Scientist: A leucine near the end of a helix sits in the middle of this site, ringed by nanobody side chains. The target is an ATP-cone domain-containing protein from a Rhodobiaceae bacterium.

The target sequence is: MMVVKKNGRKSPFDREKLSKSIYIALKKRPIDTDTVEKFITNISRSLEELGQSEIASNTIGTMVMDGLKDLDPVAYVRFASVYRNFREEKDFIQFVDKIDVFKKR

The starting nanobody is: EVQLVESGGGLVQTGDSLRLSCAASGSTGRIYIAAWFRQAPGKQRELVARVEDSGSINYADFAKVRFTISRDTAKQTVYLQMSSLRPEDTAVYYCAVIIRIDAYWGQGTQVTVSS

Here is the predicted structure of the unmutated complex.
Amino acid sequence: MMVVKKNGRKSPFDREKLSKSIYIALKKRPIDTDTVEKFITNISRSLEELGQSEIASNTIGTMVMDGLKDLDPVAYVRFASVYRNFREEKDFIQFVDKIDVFKKR
Amino acid sequence: EVQLVESGGGLVQTGDSLRLSCAASGSTGRIYIAAWFRQAPGKQRELVARVEDSGSINYADFAKVRFTISRDTAKQTVYLQMSSLRPEDTAVYYCAVIIRIDAYWGQGTQVTVSS
Repeated sequence: MMVVKKNGRKSPFDREKLSKSIYIALKKRPIDTDTVEKFITNISRSLEELGQSEIASNTIGTMVMDGLKDLDPVAYVRFASVYRNFREEKDFIQFVDKIDVFKKR
Repeated sequence: EVQLVESGGGLVQTGDSLRLSCAASGSTGRIYIAAWFRQAPGKQRELVARVEDSGSINYADFAKVRFTISRDTAKQTVYLQMSSLRPEDTAVYYCAVIIRIDAYWGQGTQVTVSS
């Protein structure tokens, strides 16, 4: 499955990168590993079931944000603040790669 | 909790049109991907059309000209407009959606096109 960026560039879906991004957002949050792994697995499985060859990076990003809202509101706020600043111009994968630059505290 | 209710299938003649509907109920979540699949007897299930929340749409080659996928977000409903139907379009048509982070499938609706 390929992820399509807003500029048209395509890259393979990278489950490891998605996983790293979610763990970074949940760093020091009181969420057990099994819950985090199920969250990641559900996203990946759902996309594989309905995502044939291509999916937009923004679709993945908004799915993750809505899922984080249910999982941990603190992690959601962190992602939402940074994601909204970049969502129109950048794909989710690029956004997640840069999330550590916004850790001020 | 989430239920998909498909409707609009039936028996029609070659050249007819049908509009399939798929209503999602029991969910307050946003539909991120909606798709129609079909499966004819003895064949593998195949994608017909898919629409993403971003507005991106993908069609199978056989569907590009004759079929149109659309959605009504206020009603949480997905449509497949099928025109110029042919006997080879005879299949069970399935609706599938991603809501939040989970995929859901309908029970299927039969479309039969007679010559």

Colleague: Every structure and every effect on binding here is computed by a predictive model, not measured. Each trial mutates the template, the best nanobody so far, and is compared with it.

Scientist: What happens with arginine 50 to phenylalanine? This CDR2 arginine hydrogen-bonds to the backbone of target Leu50 and Glu54 and rests against Gly51.

Colleague: Computed binding goes down sharply, and the nanobody cannot be placed reliably. A rigid ring may fit badly against that stretch of backbone.

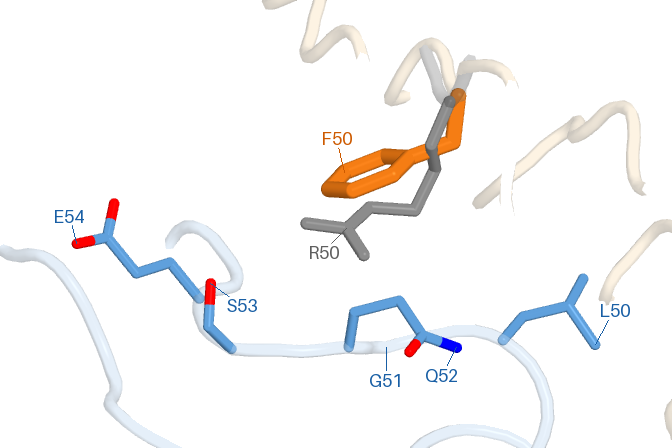
Arginine 50 (gray) to phenylalanine (orange), overlaid on the template's pose, with target Leu50 through Glu54 in blue. Throughout, dashed lines are the polar contacts of just the one model drawn; a bond that most other predictions lack is treated as absent in the text.

Scientist: And arginine 30 to lysine with aspartate 102 to alanine? Arg30, in CDR1, grazes target Asp66, while Asp102, in CDR3, grazes target Asn42 and Ser46.

Colleague: The prediction is about level, so the template stays. Both new residues remain peripheral, and packing gained elsewhere may offset lost hydrogen bonds to target Thr62 and Ser46.

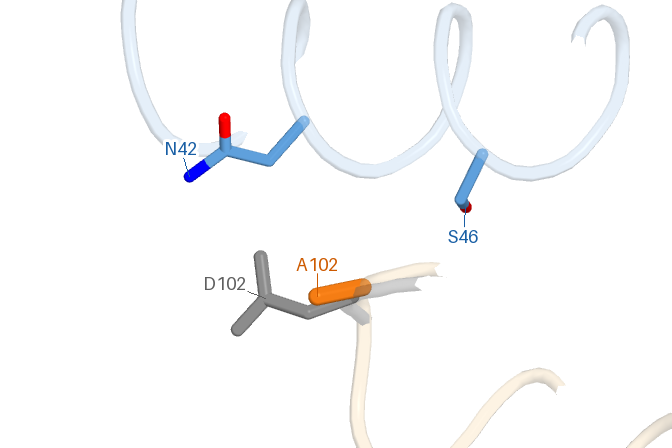
Aspartate 102 to alanine, beside target Asn42 and Ser46.

Scientist: What about alanine 103 to serine, in CDR3? The alanine lies against target Ser46 and bonds to it through its own backbone.

Colleague: That comes out ahead in the prediction and becomes the template. Serine keeps those contacts and adds a hydrogen bond to target Glu49, so its small hydroxyl probably explains the gain.

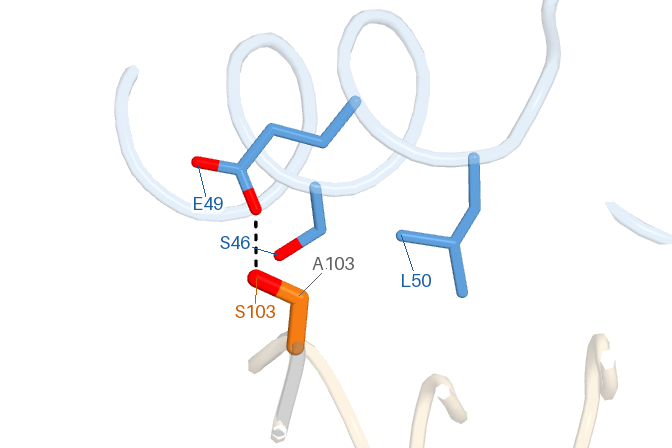
Alanine 103 to serine, with target Ser46, Glu49 and Leu50.

Scientist: Take arginine 100 to lysine with aspartate 102 to asparagine. In CDR3, Arg100 forms a salt bridge with target Asp70, and Asp102 skims target Asn42, Arg45 and Ser46.

Colleague: The pair is favored by the calculation and carried forward. Lys100 keeps the bridge and also packs against Asp70, while Asn102 hydrogen-bonds to target Asn42. Either could be responsible.

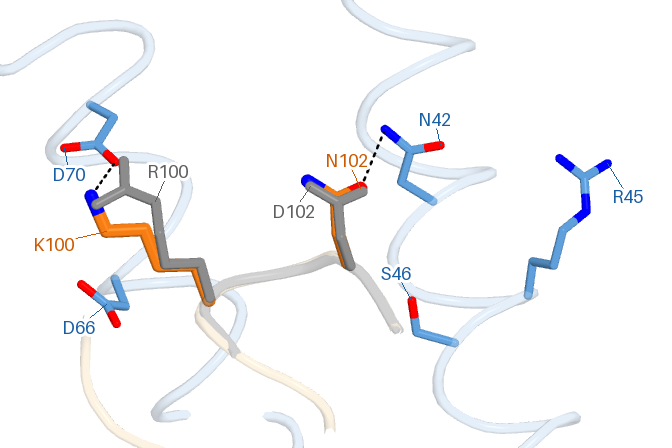
Arginine 100 to lysine and aspartate 102 to asparagine, with target Asn42 and Asp70.

Scientist: How about glutamate 52 to aspartate with asparagine 102 to proline? Glu52, in CDR2, touches target Ile55 and hydrogen-bonds to Thr59 and the Ala56 backbone. Asn102 has its bond to target Asn42.

Colleague: This is a far poorer predicted binder, with no dependable pose. Proline may distort CDR3, or the shorter acid may put its charge in an awkward place.

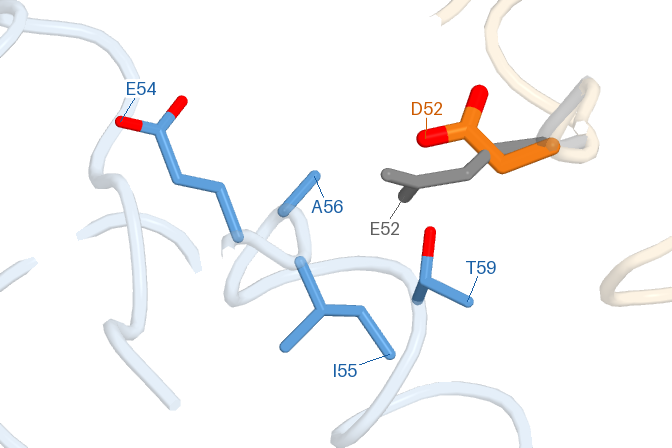
Glutamate 52 to aspartate, near target Ile55, Ala56 and Thr59.

Scientist: And isoleucine 33 to valine, in CDR1? The isoleucine leans on target Leu50 and Ile55.

Colleague: Computed binding hardly moves, and isoleucine stays. Valine loses Ile55, and a few contacts elsewhere go too, but its hydrophobic contact with Leu50 may be enough.

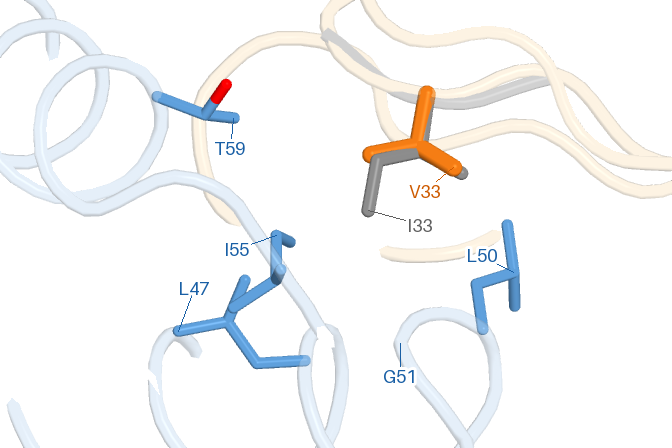
Isoleucine 33 to valine, with target Leu50 and Ile55.

Scientist: What of isoleucine 33 to lysine with isoleucine 98 to phenylalanine? Ile98, in CDR3, shares target Leu50 with Ile33 and also meets target Ser46, Leu47 and Met63.

Colleague: The calculation strongly disfavors them and finds no convincing placement. A charge on this hydrophobic patch could be costly, as could a ring crowding it.

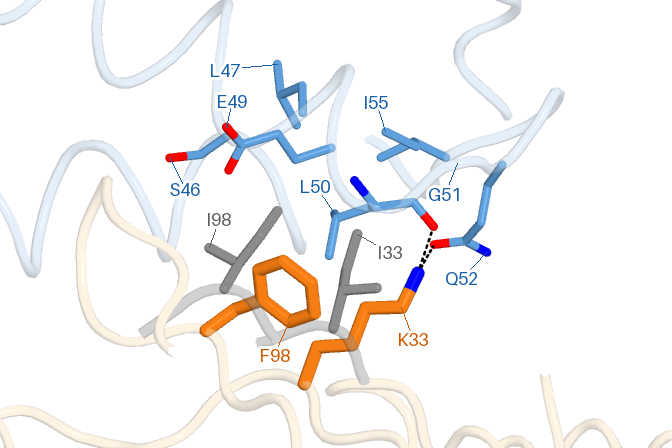
Isoleucine 33 to lysine and isoleucine 98 to phenylalanine, around target Leu47, Leu50 and Ile55.

Scientist: Suppose we take lysine 100 to tyrosine, where the lysine pairs with target Asp70.

Colleague: It is predicted to bind worse. Tyrosine lies against target Gly67 and Asp70 and hydrogen-bonds to the latter, which probably cannot replace the charge pair. Nanobody Tyr32 also loses some contacts.

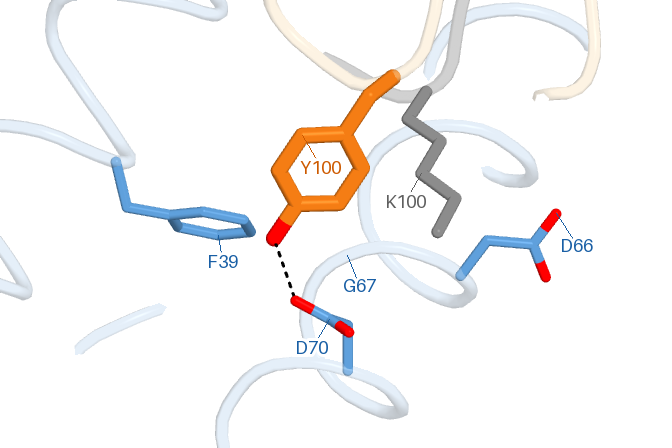
Lysine 100 to tyrosine, beside target Gly67 and Asp70.

Scientist: And glutamate 52 to phenylalanine with isoleucine 101 to arginine? Glu52 bonds to target Ala56 and Thr59. Ile101, in CDR3, nestles against target Phe39, Asn42 and Ile43, its backbone bonding to Ser46.

Colleague: That comes out far behind in the prediction, without a trustworthy pose. Arginine may bring charge into a largely nonpolar spot, though the ring at 52 could also be to blame.

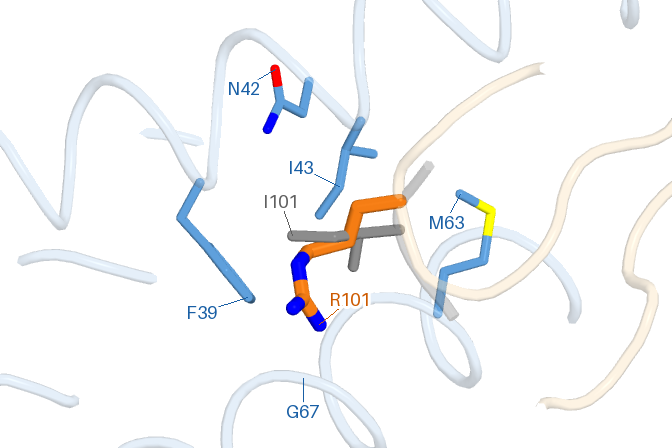
Isoleucine 101 to arginine, near target Phe39, Asn42 and Ile43.

Scientist: What about alanine 35 to glycine with glutamate 52 to asparagine? Ala35, in CDR1, has no stable target contact, while Glu52 has those same bonds.

Colleague: Predicted binding is much the same, so neither is kept. Asn52 lets go of the target, while nanobody Arg50 and Asn58 pick up target Gln52. The glutamate's bonds seem dispensable.

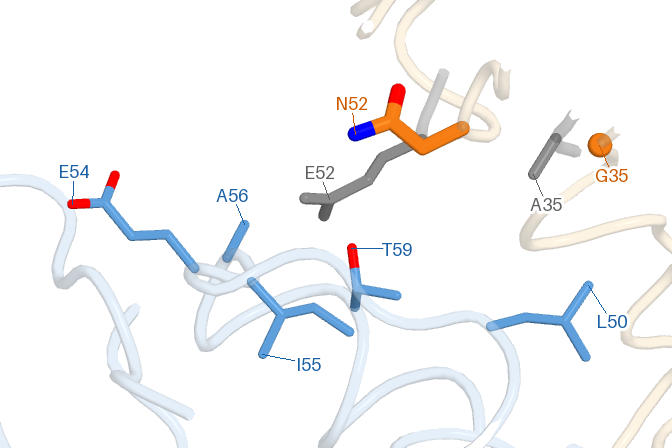
Alanine 35 to glycine and glutamate 52 to asparagine, with target Ile55, Ala56 and Thr59.

Scientist: How does asparagine 102 to tryptophan fare, given the asparagine's bond to target Asn42?

Colleague: The calculation shows no real preference, and the template stands. Tryptophan rests against Asn42 instead, suggesting that this edge has room for bulk.

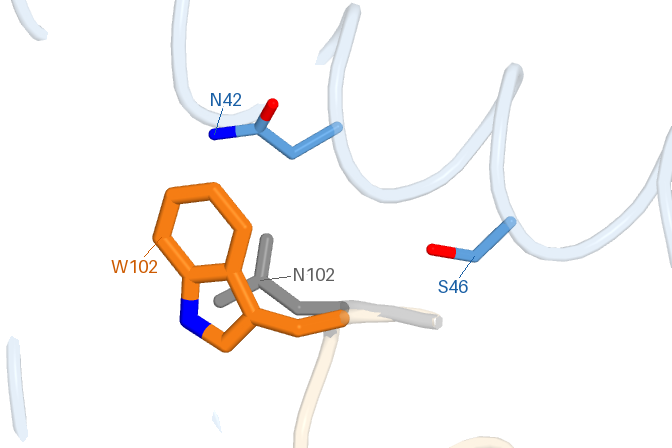
Asparagine 102 to tryptophan, beside target Asn42 and Ser46.

Scientist: And arginine 50 to tyrosine? In this template the arginine bonds to the backbone of target Leu50, Gly51 and Glu54.

Colleague: It is predicted to bind far worse, and no reliable complex emerges. As with phenylalanine, I suspect the ring doesn't fit, even with a hydroxyl.

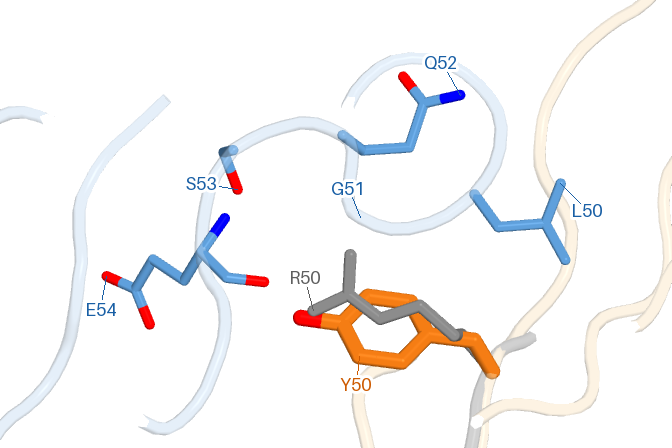
Arginine 50 to tyrosine, overlaid on the template's pose, with target Leu50 through Glu54.

Scientist: Consider isoleucine 33 to tyrosine with lysine 100 to glutamine. The isoleucine covers target Leu50 and Ile55, and the lysine pairs with target Asp70.

Colleague: Computed binding drops steeply. Tyr33 touches only Leu50, Gln100 makes a hydrogen bond in place of the salt bridge, and nanobody Tyr32 and Arg50 lose contacts. Both crowding and the missing charge may contribute.

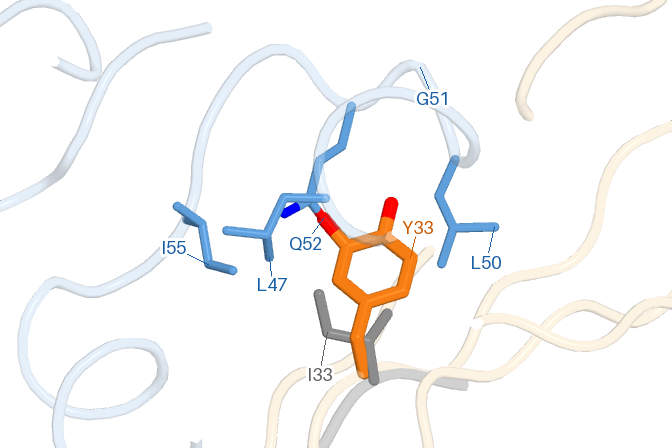
Isoleucine 33 to tyrosine, near target Leu50 and Ile55.

Scientist: What about tyrosine 32 to histidine with aspartate 53 to isoleucine? Tyr32, in CDR1, lies across target Thr59, Thr62, Met63 and Asp66, bonding to Asp66 and the Thr62 backbone. Asp53, in CDR2, makes no lasting contact.

Colleague: That is a far better predicted binder, and the new template. His32 hydrogen-bonds to target Thr62 and Asp66 and still touches Met63. Nanobody Ile53 and Ile33 settle against target Thr59, and Arg30 gains a salt bridge to target Asp66. The smaller ring and added nonpolar surface may seat the loops more closely, but neither mutation can be credited alone.

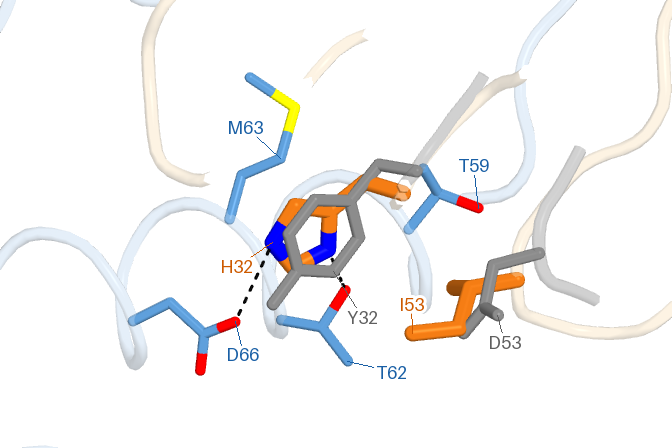
Tyrosine 32 to histidine and aspartate 53 to isoleucine, with target Thr59, Thr62, Met63 and Asp66.

Scientist: And alanine 96 to leucine with isoleucine 101 to valine, both in CDR3? Ala96 touches target Leu50, and Ile101 sits against target Phe39, Asn42 and Ile43.

Colleague: The pair is disfavored by the calculation. Valine keeps the isoleucine's partners, but Leu96 only brushes target Glu49 and Leu50, and contacts shift elsewhere, with nanobody Arg50 losing its bond to target Leu50. The leucine may wedge the surfaces apart, though valine could also fill its space less well.

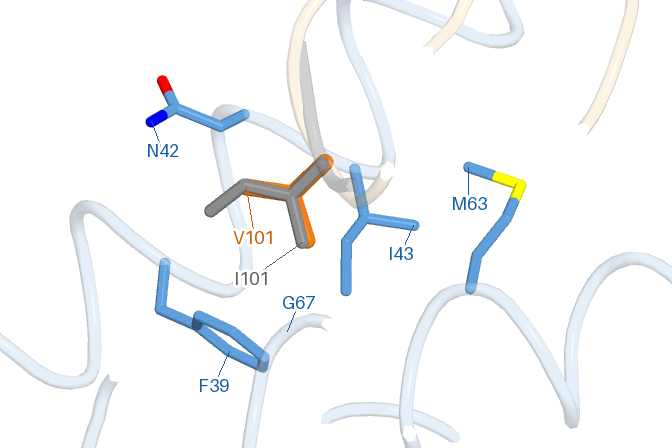
Isoleucine 101 to valine, with target Phe39, Asn42 and Ile43.

Scientist: What does asparagine 102 to serine do? Again the asparagine bonds to target Asn42.

Colleague: It roughly ties in the prediction, so asparagine stays. Serine merely grazes target Ser46, which suggests the Asn42 bond matters little.

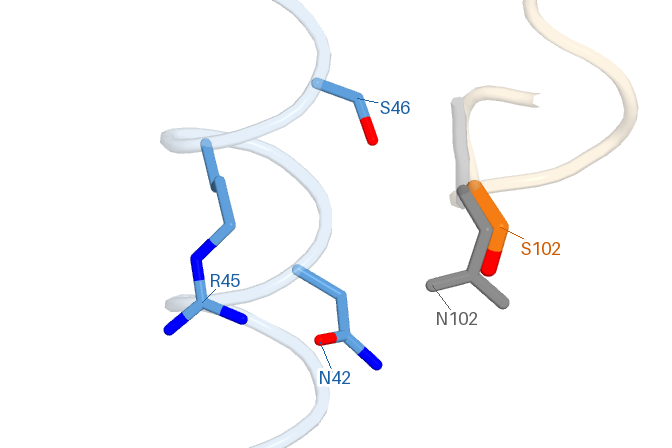
Asparagine 102 to serine, near target Asn42, Arg45 and Ser46.

Scientist: And arginine 50 to serine, where the arginine holds the backbone of target Leu50, Gly51 and Glu54?

Colleague: Computed binding is essentially unchanged, and the template stays. Serine gives up those bonds for one to target Gln52. So the aromatic residues here probably suffer from their shape more than from the loss of arginine.

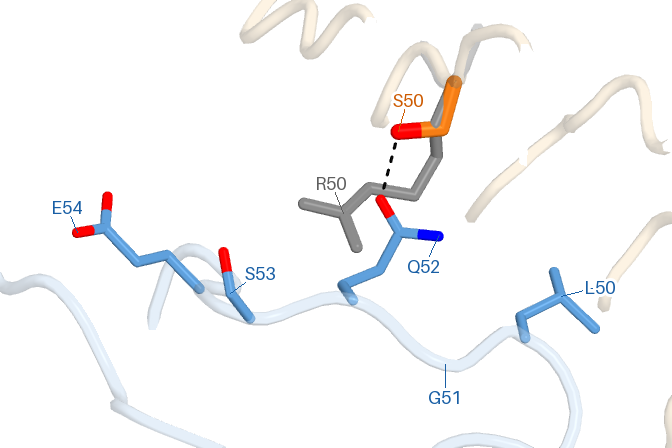
Arginine 50 to serine, with target Leu50, Gly51, Gln52 and Glu54.

Scientist: Which design is best overall?

Colleague: The one carrying His32, Ile53, Lys100, Asn102 and Ser103. It is predicted to bind far better than the start, with a confidently modelled interface.

Its sequence is: EVQLVESGGGLVQTGDSLRLSCAASGSTGRIHIAAWFRQAPGKQRELVARVEISGSINYADFAKVRFTISRDTAKQTVYLQMSSLRPEDTAVYYCAVIIKINSYWGQGTQVTVSS

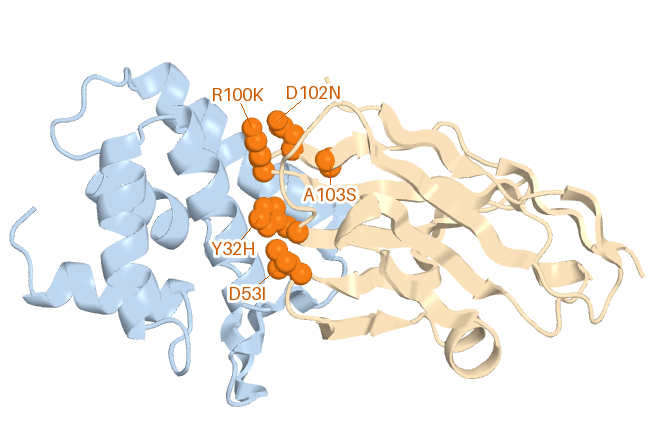
The whole final complex, with the target pale blue, the nanobody pale orange and the side chains that differ from the start as orange spheres.

Scientist: So what does this target want from a binder?

Colleague: The predictions favor a compact aliphatic core: nanobody Ile33, Ala96 and Ile98 around target Leu50, with valine tolerated at 33, and Ile101 against target Phe39 and Ile43. Around that core, they favor a positive charge at 100 for target Asp70, a small hydroxyl at 103 for target Glu49, and His32 together with Ile53 along the target helix from Thr59 to Asp66.

Nanobody position 102 accepts varied side chains, 50 accepts arginine or serine, and 52 seems able to do without its hydrogen bonds. The predictions argue against aromatic rings at 50 and tyrosine at 100. They also caution against bulk or charge in the core, proline at 102, and aspartate or phenylalanine at 52, though those warnings rest only on paired mutations.